# Antibody Fv design against a bacterial acyltransferase

Target, a bacterial acyltransferase: MPPNPYNAHARITGEPVIGEGTWIGAFTVLDGGGGLLRIGDGCDIAAGAQIYTHSSMRRCVSGRAYGAVDREAVSIGNHVFVGPHVTIMPGVSVGDSAAILAGSVVTRDVAARSLVAGVPARPIGHLDIDGAEVRVVYHRAEQDPGTAV

Starting Fv: VH: EVQLQESGPSLVKPSQTLSLTCSVTGDSITDGFRSWIRKFPGNKLEYMGYIFPHDEILYHPSLKSRISITRDTSKNQYYLQLNSVTTEDTATYYCASKNGVVWGAGTTVTVSS VL: DIVLTQSPATLSVTPGDSVSLSCRASQSVKFALHWYQQKSHESPRLLIKYADLLESGIPSRFSGSGSGTDFTLSINSVETEDFGMYFCQQARRGSITFGGGTKLEIK

This is the structural model for those sequences.
């Protein structure tokens, strides 16, 4: 495995761009070896999170009649919270200051300051940020899911 | 500091095979993406092929039938082979890292009778 | 294949002018667009990656903007060392293509 300047138990492949002040938790997978991976400044990538830039699904299920591995870039903005055991699929862009709650599987883009959760993840609210004041505003149907961030 | 250096012939005859070497220092060729890119007279850039850390190779579709990219991890080198060249393959050939942060100096290859 | 169209083909300016170079993609590349400079007799140099991220060591007079299909490289107050070729490059889906380039030359 390549050297890891962040966490001894993180698996970082390829040459992802990782911004200043970003914290990388143990047992994470940061796949910059399949396609381009960018992670901005000041993010938290919590323990067990997995970010993929490639998929062999079509190659596998076609019995290799489809012979290629599909590759798509992933971008994570600045100050993004990626909760424990979150999975981010190839091709996803996550906007600045978004929060992805624990255990979510992200298959679509996440807007800036959006709060998302679930499998597949969907927006459940947004974040109003004013300096040190952070207010979580849930959608009416999603009010306070009880999940710690 | 990571450095890439191309080497090979500067003149190749039509119908022959062009063979180039990229020598890498300061980094292992298995740790990142490596590519071959060429620049034609007239300043057009063409991505030729791309070797992934896990050995999959993606070639430009127009070159698929006559291009080969290989590597030798013990020498920390990777190679370009372009078969059946024509005068239209005259270009400056570069090796480069995934993100384009590090490029070799380039080697100019002329295909001429 | 994703085609990148750069305009103008040539831009003649006086040092001190501010300029903008355009790159348009035939289909969305989201954020996966990079800008390179190539001066005569030099290898390409990465300026901007991921549409708007300035590469380390590149002067702050360079900036990038845009997403999806329309991208701009801006140079605030062009200096004499800035003349040369500028290329955009996309890498959204694993395939890589380059634009045709813009030549920035002294008026």
């Amino acid at each position: 495995m390549p050297p890891n300047p962040y966490n001894a138990h993180a698996r970082i492949t390829g040459e992802p761009v990782i911004g200043e002040g970003t914290w990388i938790g143990a047992f994470t997978v940061l796949d910059g070896g399949g396609g381009l991976l960018r992670i901005g400044d000041g993010c938290d990538i919590a323990a067990g999170a997995q970010i993929y830039t490639h998929s062999s699904m079509r190659r596998c299920v076609s019995g290799r009649a489809y012979g290629a591995v599909d590759r798509e870039a992933v971008s994570i903005g600045n100050h993004v919270f990626v909760g424990p055991h979150v999975t981010i699929m190839p091709g996803v862009s996550v906007g600045d200051s978004a929060a992805i709650l624990a255990g979510s599987v992200v298959t679509r883009d996440v807007a800036a300051r959006s709060l998302v959760a679930g499998v597949p993840a969907r927006p459940i609210g947004h974040l109003d940020i004013d300096g040190a004041e952070v207010r979580v505003v849930y959608h009416r149907a999603e009010q306070d899911p009880g999940t710690a961030v | 500091e990571v450095q890439l250096q191309e080497s090979g012939p500067s003149l190749v005859k039509p119908s022959q095979t062009l063979s180039l070497t990229c020598s890498v220092t300061g980094d292992s060729i298995t740790d990142g993406f490596r590519s071959w890119i060429r620049k034609f007279p007239g300043n057009k850039l063409e991505y030729m092929g791309y070797i992934f850390p896990h050995d999959e190779i993606l070639y430009h579709p127009s070159l698929k039938s006559r291009i080969s990219i290989t590597r030798d991890t013990s020498k920390n080198q990777y190679y370009l082979q372009l078969n059946s060249v024509t005068t239209e393959d005259t270009a400056t050939y570069y090796c480069a890292s995934k993100n384009g942060v590090v490029w070799g100096a380039g080697t100019t290859v002329t295909v001429s009778s | 294949d994703i085609v990148l169209t750069q305009s103008p083909a040539t831009l003649s300016v006086t040092p001190g002018d501010s300029v903008s170079l355009s790159c348009r993609a035939s289909q969305s590349v989201k954020f996966a667009l990079h800008w390179y400079q190539q001066k005569s007799h030099e290898s390409p140099r990465l300026l901007i990656k991921y549409a708007d991220l300035l590469e380390s060591g590149i002067p702050s007079r360079f900036s990038g903007s845009g997403s999806g299909t329309d991208f701009t490289l801006s140079i605030n107050s062009v200096e004499t060392e800035d003349f040369g070729m500028y290329f955009c490059q996309q890498a959204r889906r694993g395939s890589i293509t380059f634009g045709g380039g813009t030549k920035l030359e002294i008026k």

Nothing here was measured experimentally; both the structures and the binding effects are computational predictions.

## Round 1: L:R92Y

The L:R92Y variant was predicted to perform worse against the target than the starting Fv, which remained the baseline. (H: and L: mark the sequentially numbered heavy and light chains; target residues have no prefix.) The mutation put an aromatic ring in place of a positive charge in CDR-L3, but neither design docked reliably, so contacts could not explain the drop.

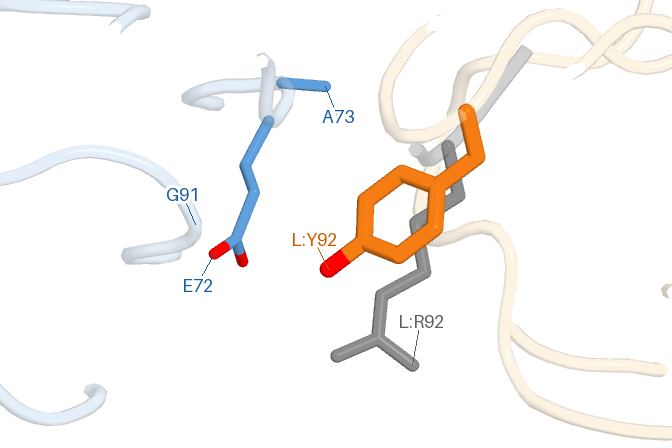
L:R92Y, with the old side chain in gray, the new one in orange and target residues E72, A73 and G91 in blue. Each close-up shows one of several predicted models, with close polar atoms joined by dashes; the text goes by what most predictions agree on, which may be fewer bonds.

## Round 2: H:N99R+L:R92Q

The modelled interface for H:N99R+L:R92Q was about as good as the baseline's, and neither mutation was kept. The pair added a positive charge to CDR-H3 and removed one from CDR-L3. The placement of the Fv remained uncertain.

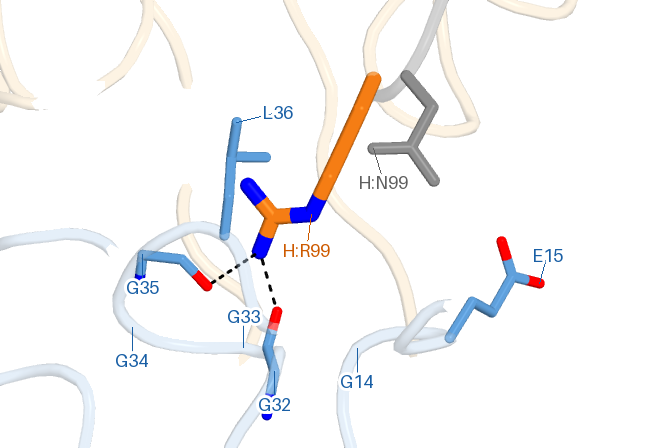
H:N99R with target G14, E15 and the stretch from G32 to L36.

## Round 3: L:A91V+L:R93L

The L:A91V+L:R93L variant was predicted to bind less tightly than the baseline and was dropped. Both mutations made CDR-L3 more hydrophobic, but there was no dependable pose from which to read a cause.

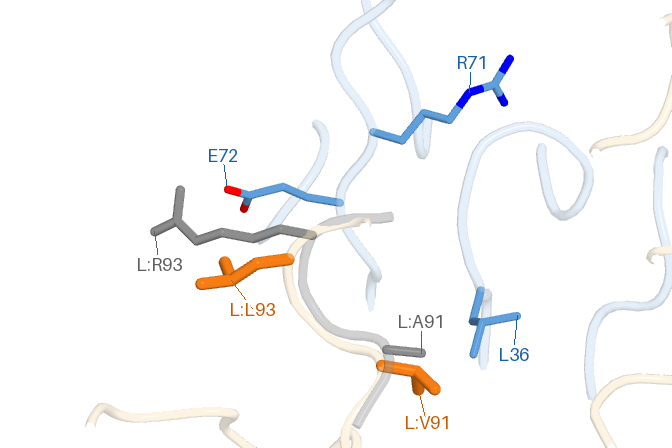
L:A91V+L:R93L with target L36, R71 and E72.

## Round 4: H:D31K+H:S97Y

Given H:D31K+H:S97Y, the variant was expected to far surpass the baseline in binding, and it became the new baseline. The Fv now took up a defined pose. In CDR-H1, H:K31 only grazed E15, while H:Y97 in CDR-H3 made no lasting target contact. Replacing an acid near E15 may have relieved repulsion, but such sparse contacts did not account for so large a gain, and neither mutation was tested alone.

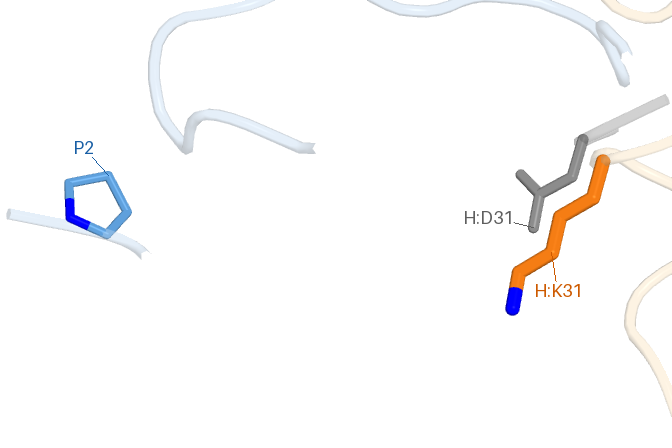
H:D31K with target P2.

## Round 5: H:K98R+L:R92Q

In the predictions, H:K98R+L:R92Q performed on par with the baseline and was not adopted. In CDR-H3, H:R98 lay against E15 as the lysine had, and added a salt bridge to it. L:Q92 gave up the arginine's salt bridge to E72, kept the main-chain hydrogen bond with A73 and made another to the A73 backbone. Contacts around L:F31 and L:Y50 also rearranged. The gains and losses may have cancelled.

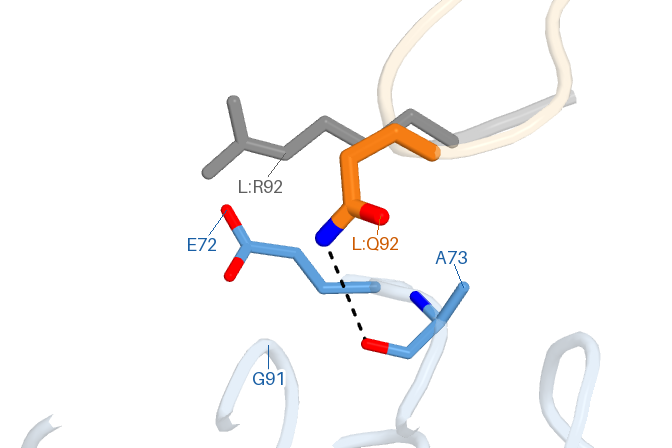
L:R92Q with target E72, A73 and G91.

## Round 6: H:E56D+L:R92Q

The computed interface for H:E56D+L:R92Q roughly matched that of the baseline, which stayed in place. In CDR-H2, the shorter H:D56 lost its packing against V69 but paired with R59 as well as R71. L:Q92 again traded the E72 salt bridge for a hydrogen bond to A73. Elsewhere, H:K98 and L:F31 lost some packing, which may have offset the extra charge pair.

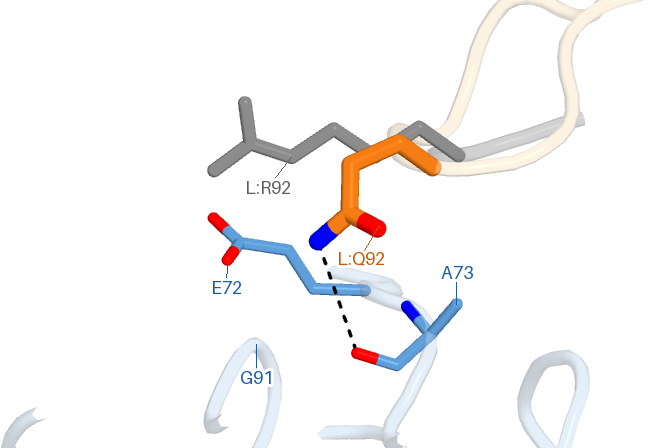
L:R92Q alongside target E72, A73 and G91.

## Round 7: H:E56D+H:K98R

The H:E56D+H:K98R variant was predicted to bind about as well as the baseline and was not carried forward. H:D56 held the R71 salt bridge but let go of V69, while H:R98 added a salt bridge to E15. Both mutations preserved charge, which may be why they were tolerated.

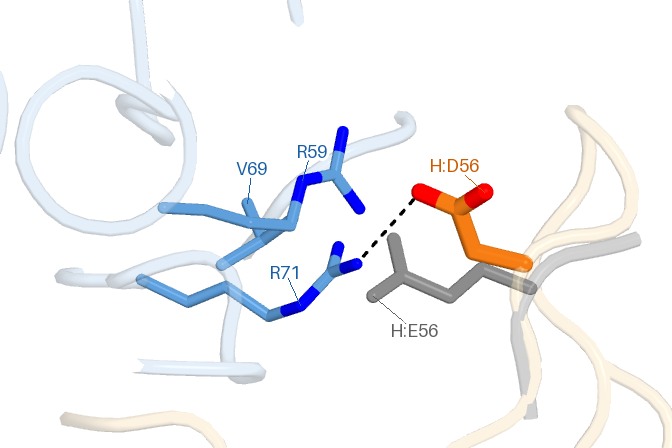
H:E56D with target R59, V69 and R71.

## Round 8: L:F31V

Given L:F31V, binding was expected to fall short of the baseline, so the phenylalanine stayed. Its ring in CDR-L1 had rested across A73, V74 and S75, whereas valine only brushed S75 and S93. L:Y50 also lost its contact with V17 and its hydrogen bond with R38, although L:K30 gained packing against D109. The small, branched side chain was probably too short to cover this part of the target.

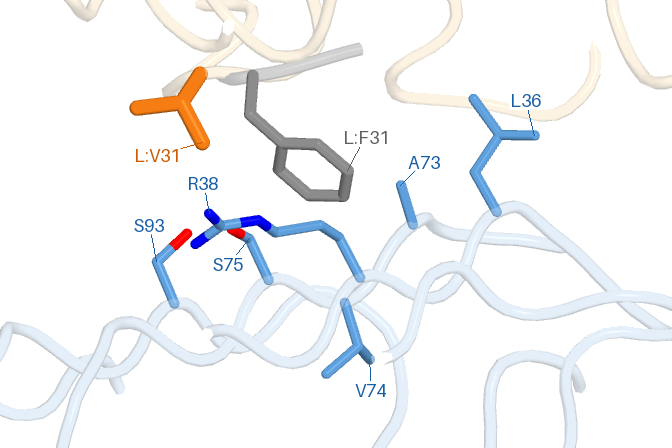
L:F31V with target A73, V74, S75 and S93.

## Round 9: H:E56M+L:D52Q

The H:E56M+L:D52Q variant was predicted to perform far worse than the baseline and was discarded. H:E56 had touched V69 and formed a salt bridge with R71, and L:D52 in CDR-L2 had paired with R38. With both acids replaced by neutral side chains, the Fv no longer docked reliably. This suggested that at least one of the pairings with target arginines mattered.

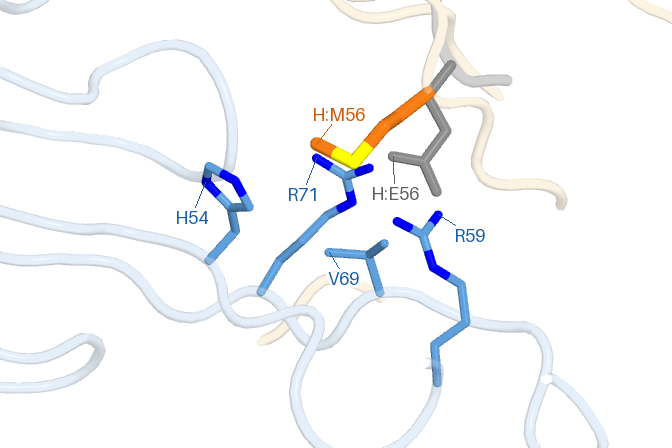
H:E56M with target H54, R59, V69 and R71.

## Round 10: H:F52S+L:A32M

The modelled interface for H:F52S+L:A32M was far poorer than the baseline's, and the pair was dropped. H:F52 in CDR-H2 had packed against G34 and R71, and L:A32 in CDR-L1 had lightly touched L36 and A73. The variant had no well-defined pose. Serine may have left a gap where the ring lay, methionine may have crowded the interface, or both.

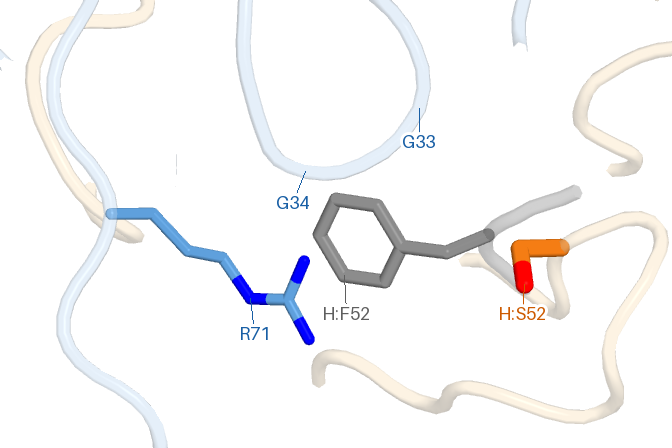
H:F52S with target G33, G34 and R71, the variant superimposed on the earlier design's pose.

## Round 11: H:H54D+L:A91G

The H:H54D+L:A91G variant was predicted to bind more tightly than the baseline and replaced it. In CDR-H2, H:H54 had rested against T13, whereas H:D54 formed a salt bridge with R71, and nearby H:E56 gained one with R59. Glycine at L:91 kept only a trace of the alanine's contact with L36, and L:Y50 lost its hydrogen bond with R38. Matching two acids to two arginines plausibly outweighed these losses, though the mutations were not separated.

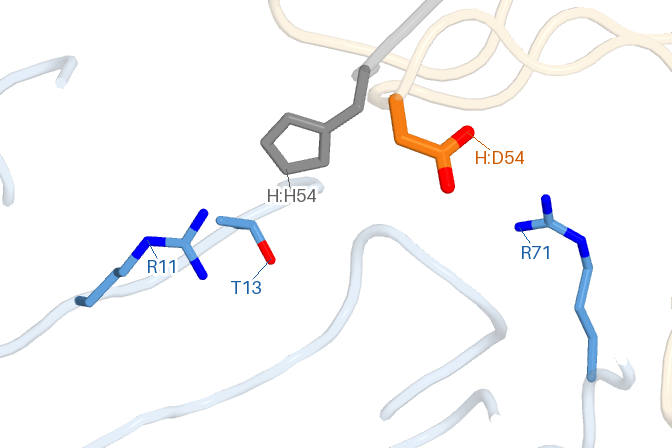
H:H54D with target R11, T13 and R71.

## Round 12: H:F52W+L:Y50P

Given H:F52W+L:Y50P, the variant was expected to fall far short of the baseline in binding and was set aside. L:Y50 in CDR-L2 had covered V17, L36 and R38, and H:F52 had covered G34 and R71. After the mutations, the Fv could not be placed with confidence. Proline removed a broad ring and may have distorted its loop, while tryptophan may have been too bulky for its site.

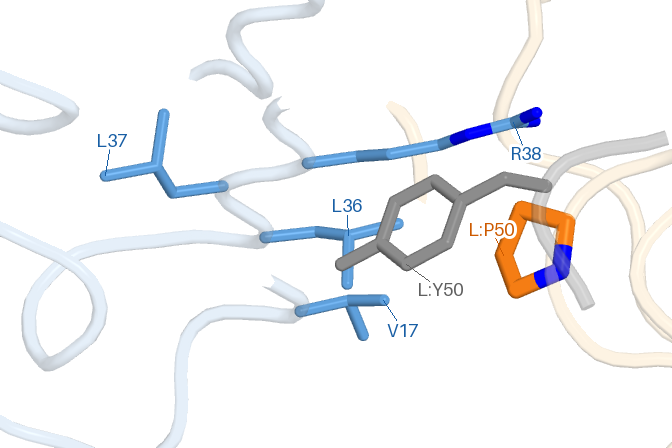
L:Y50P with target V17, L36, L37 and R38.

## Round 13: H:E56S+L:G91A

In the predictions, H:E56S+L:G91A performed worse than the baseline and was not kept. Serine at H:56 replaced the salt bridge to R59 with a hydrogen bond to R71, while alanine at L:91 restored packing against L36. As in round 9, the decline was consistent with H:56 needing a negative charge, but the return to alanine could also have contributed.

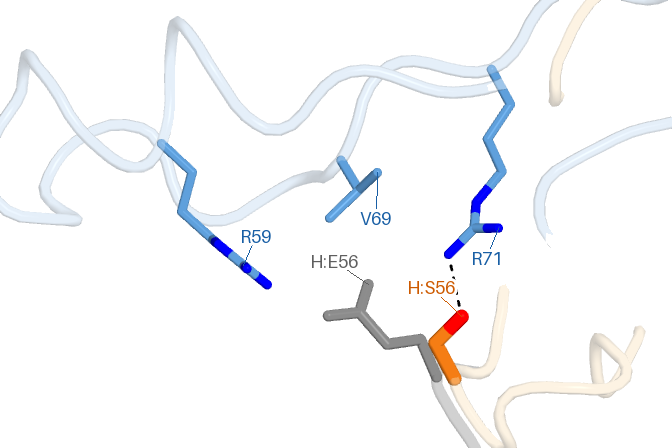
H:E56S with target R59, V69 and R71.

## Round 14: H:Y50R+L:L53F

The computed interface for H:Y50R+L:L53F was worse than that of the baseline, which was retained. In CDR-L2, L:F53 kept the leucine's contact with R38 and also reached V17, and L:Y50 regained its hydrogen bond with R38. Neither residue at H:50 in CDR-H2 touched the target consistently. The contacts did not explain the loss, though an added positive charge in a loop facing target arginines may have been unfavorable.

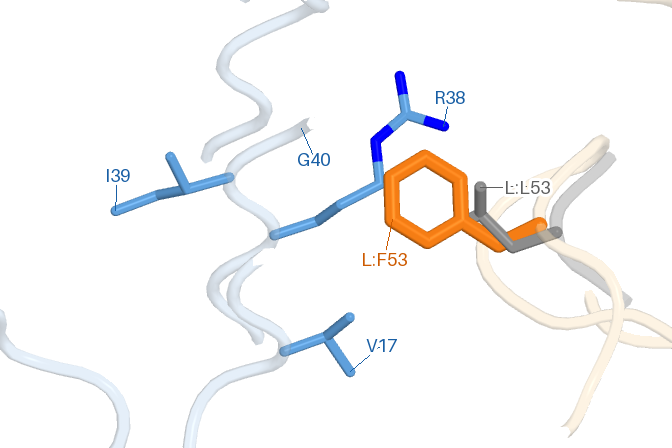
L:L53F with target V17, R38, I39 and G40.

## Round 15: H:F33Y+H:D54L

The H:F33Y+H:D54L variant was predicted to bind far less tightly than the baseline and was rejected. H:F33 in CDR-H1 had skimmed G14, G32 and G35, whereas tyrosine packed against R71 and hydrogen-bonded to it. Leucine at H:54 lost the R71 salt bridge and hardly reached R59. The pose shifted, pulling H:P53 off G14 and G33 and breaking the salt bridge between H:E56 and R59. New contacts with V69 and L36 apparently did not make up for the disruption of CDR-H2.

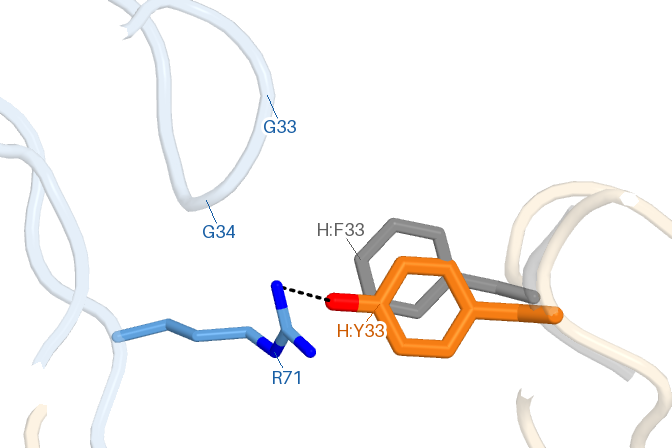
H:F33Y with target G33, G34 and R71, the old binder superimposed on the new pose.

## Round 16: L:R92Q+L:I96F

Given L:R92Q+L:I96F, the variant was expected to surpass the baseline in binding, and both mutations were carried forward. In CDR-L3, L:I96 had made no stable target contact, but the larger phenylalanine reached L36. L:Q92 again exchanged the E72 salt bridge for an extra hydrogen bond to the A73 backbone. H:N99 now packed against L36, H:F33 against G35 and L:K30 against S93, while H:K98 lost its packing against E15. L:R92Q had appeared in three neutral pairs, so fuller burial of L36 was the likelier explanation, although L:I96F was never tested alone.

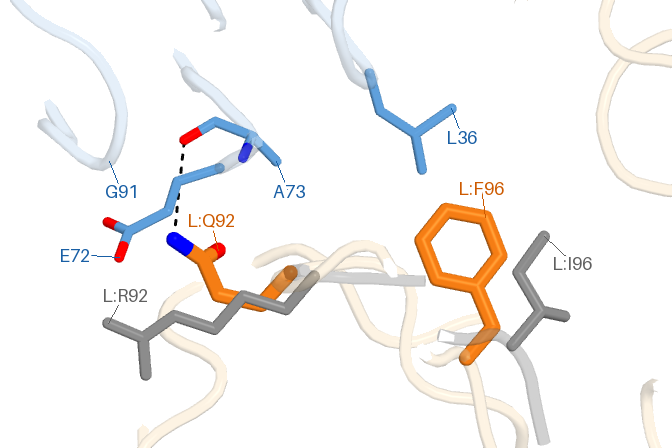
L:R92Q+L:I96F with target L36, E72, A73 and G91.

## Round 17: L:Y50F

The L:Y50F variant was predicted to perform better than the baseline and was adopted. Tyrosine had contacted V17, L36 and R38, whereas phenylalanine lay along L36, L37 and R38. L:H34 also gained packing against L36, and L:D52 formed a salt bridge with R38. Losing the polar hydroxyl probably let the ring settle more closely against the two leucines.

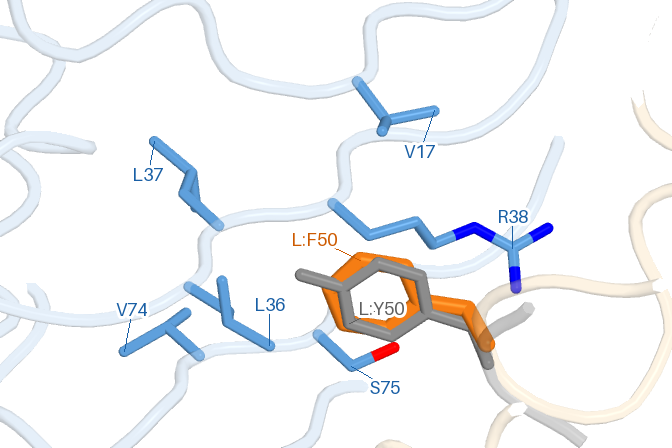
L:Y50F with target V17, L36, L37 and R38.

## Final design and what the target favors

The best design came from round 17 and was predicted to bind far better than the starting Fv. It carried H:D31K+H:H54D+H:S97Y+L:Y50F+L:A91G+L:R92Q+L:I96F.

Final Fv: VH: EVQLQESGPSLVKPSQTLSLTCSVTGDSITKGFRSWIRKFPGNKLEYMGYIFPDDEILYHPSLKSRISITRDTSKNQYYLQLNSVTTEDTATYYCAYKNGVVWGAGTTVTVSS VL: DIVLTQSPATLSVTPGDSVSLSCRASQSVKFALHWYQQKSHESPRLLIKFADLLESGIPSRFSGSGSGTDFTLSINSVETEDFGMYFCQQGQRGSFTFGGGTKLEIK

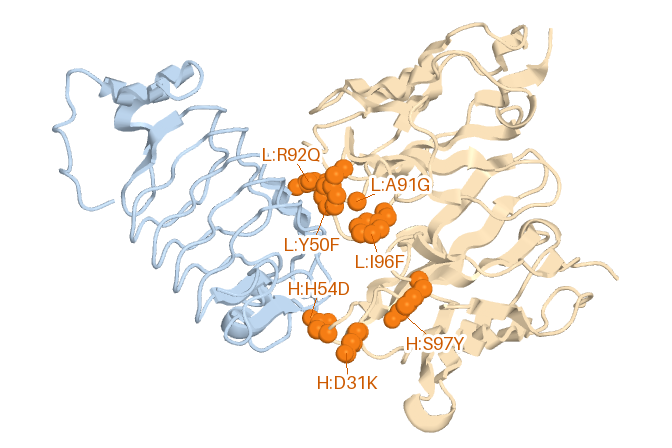
The whole final complex, with the target in pale blue, the binder in pale orange and side chains that differ from the start as orange spheres.

The predictions favored a largely aromatic enclosure for L36, formed by L:F50, L:F96, H:F33, L:H34 and H:N99. They also favored phenylalanine at L:31, over S75 and S93, and at H:52, against G34 and R71. Beside the latter, H:P53 lay on G14 and G33.

Around this core, they favored complementary charges. The acids H:D54 and H:E56 met R71, H:E56 also met R59, and L:D52 met R38. The basic H:K98, L:R93 and L:K30 paired with E15, E72 and D109, respectively, while L:Q92 hydrogen-bonded to the A73 backbone. Aspartate at H:56 and arginine at H:98 were tolerated. H:D31K and H:S97Y were best kept together despite their few contacts, and H:D27 near E15 remained an untested source of possible repulsion.

The predictions disfavored shrinking L:F31 to valine. On the less certain evidence of paired mutations, they also argued against neutralizing the acids at H:54, H:56 or L:52, replacing H:F52 with serine or tryptophan, and putting proline at L:50.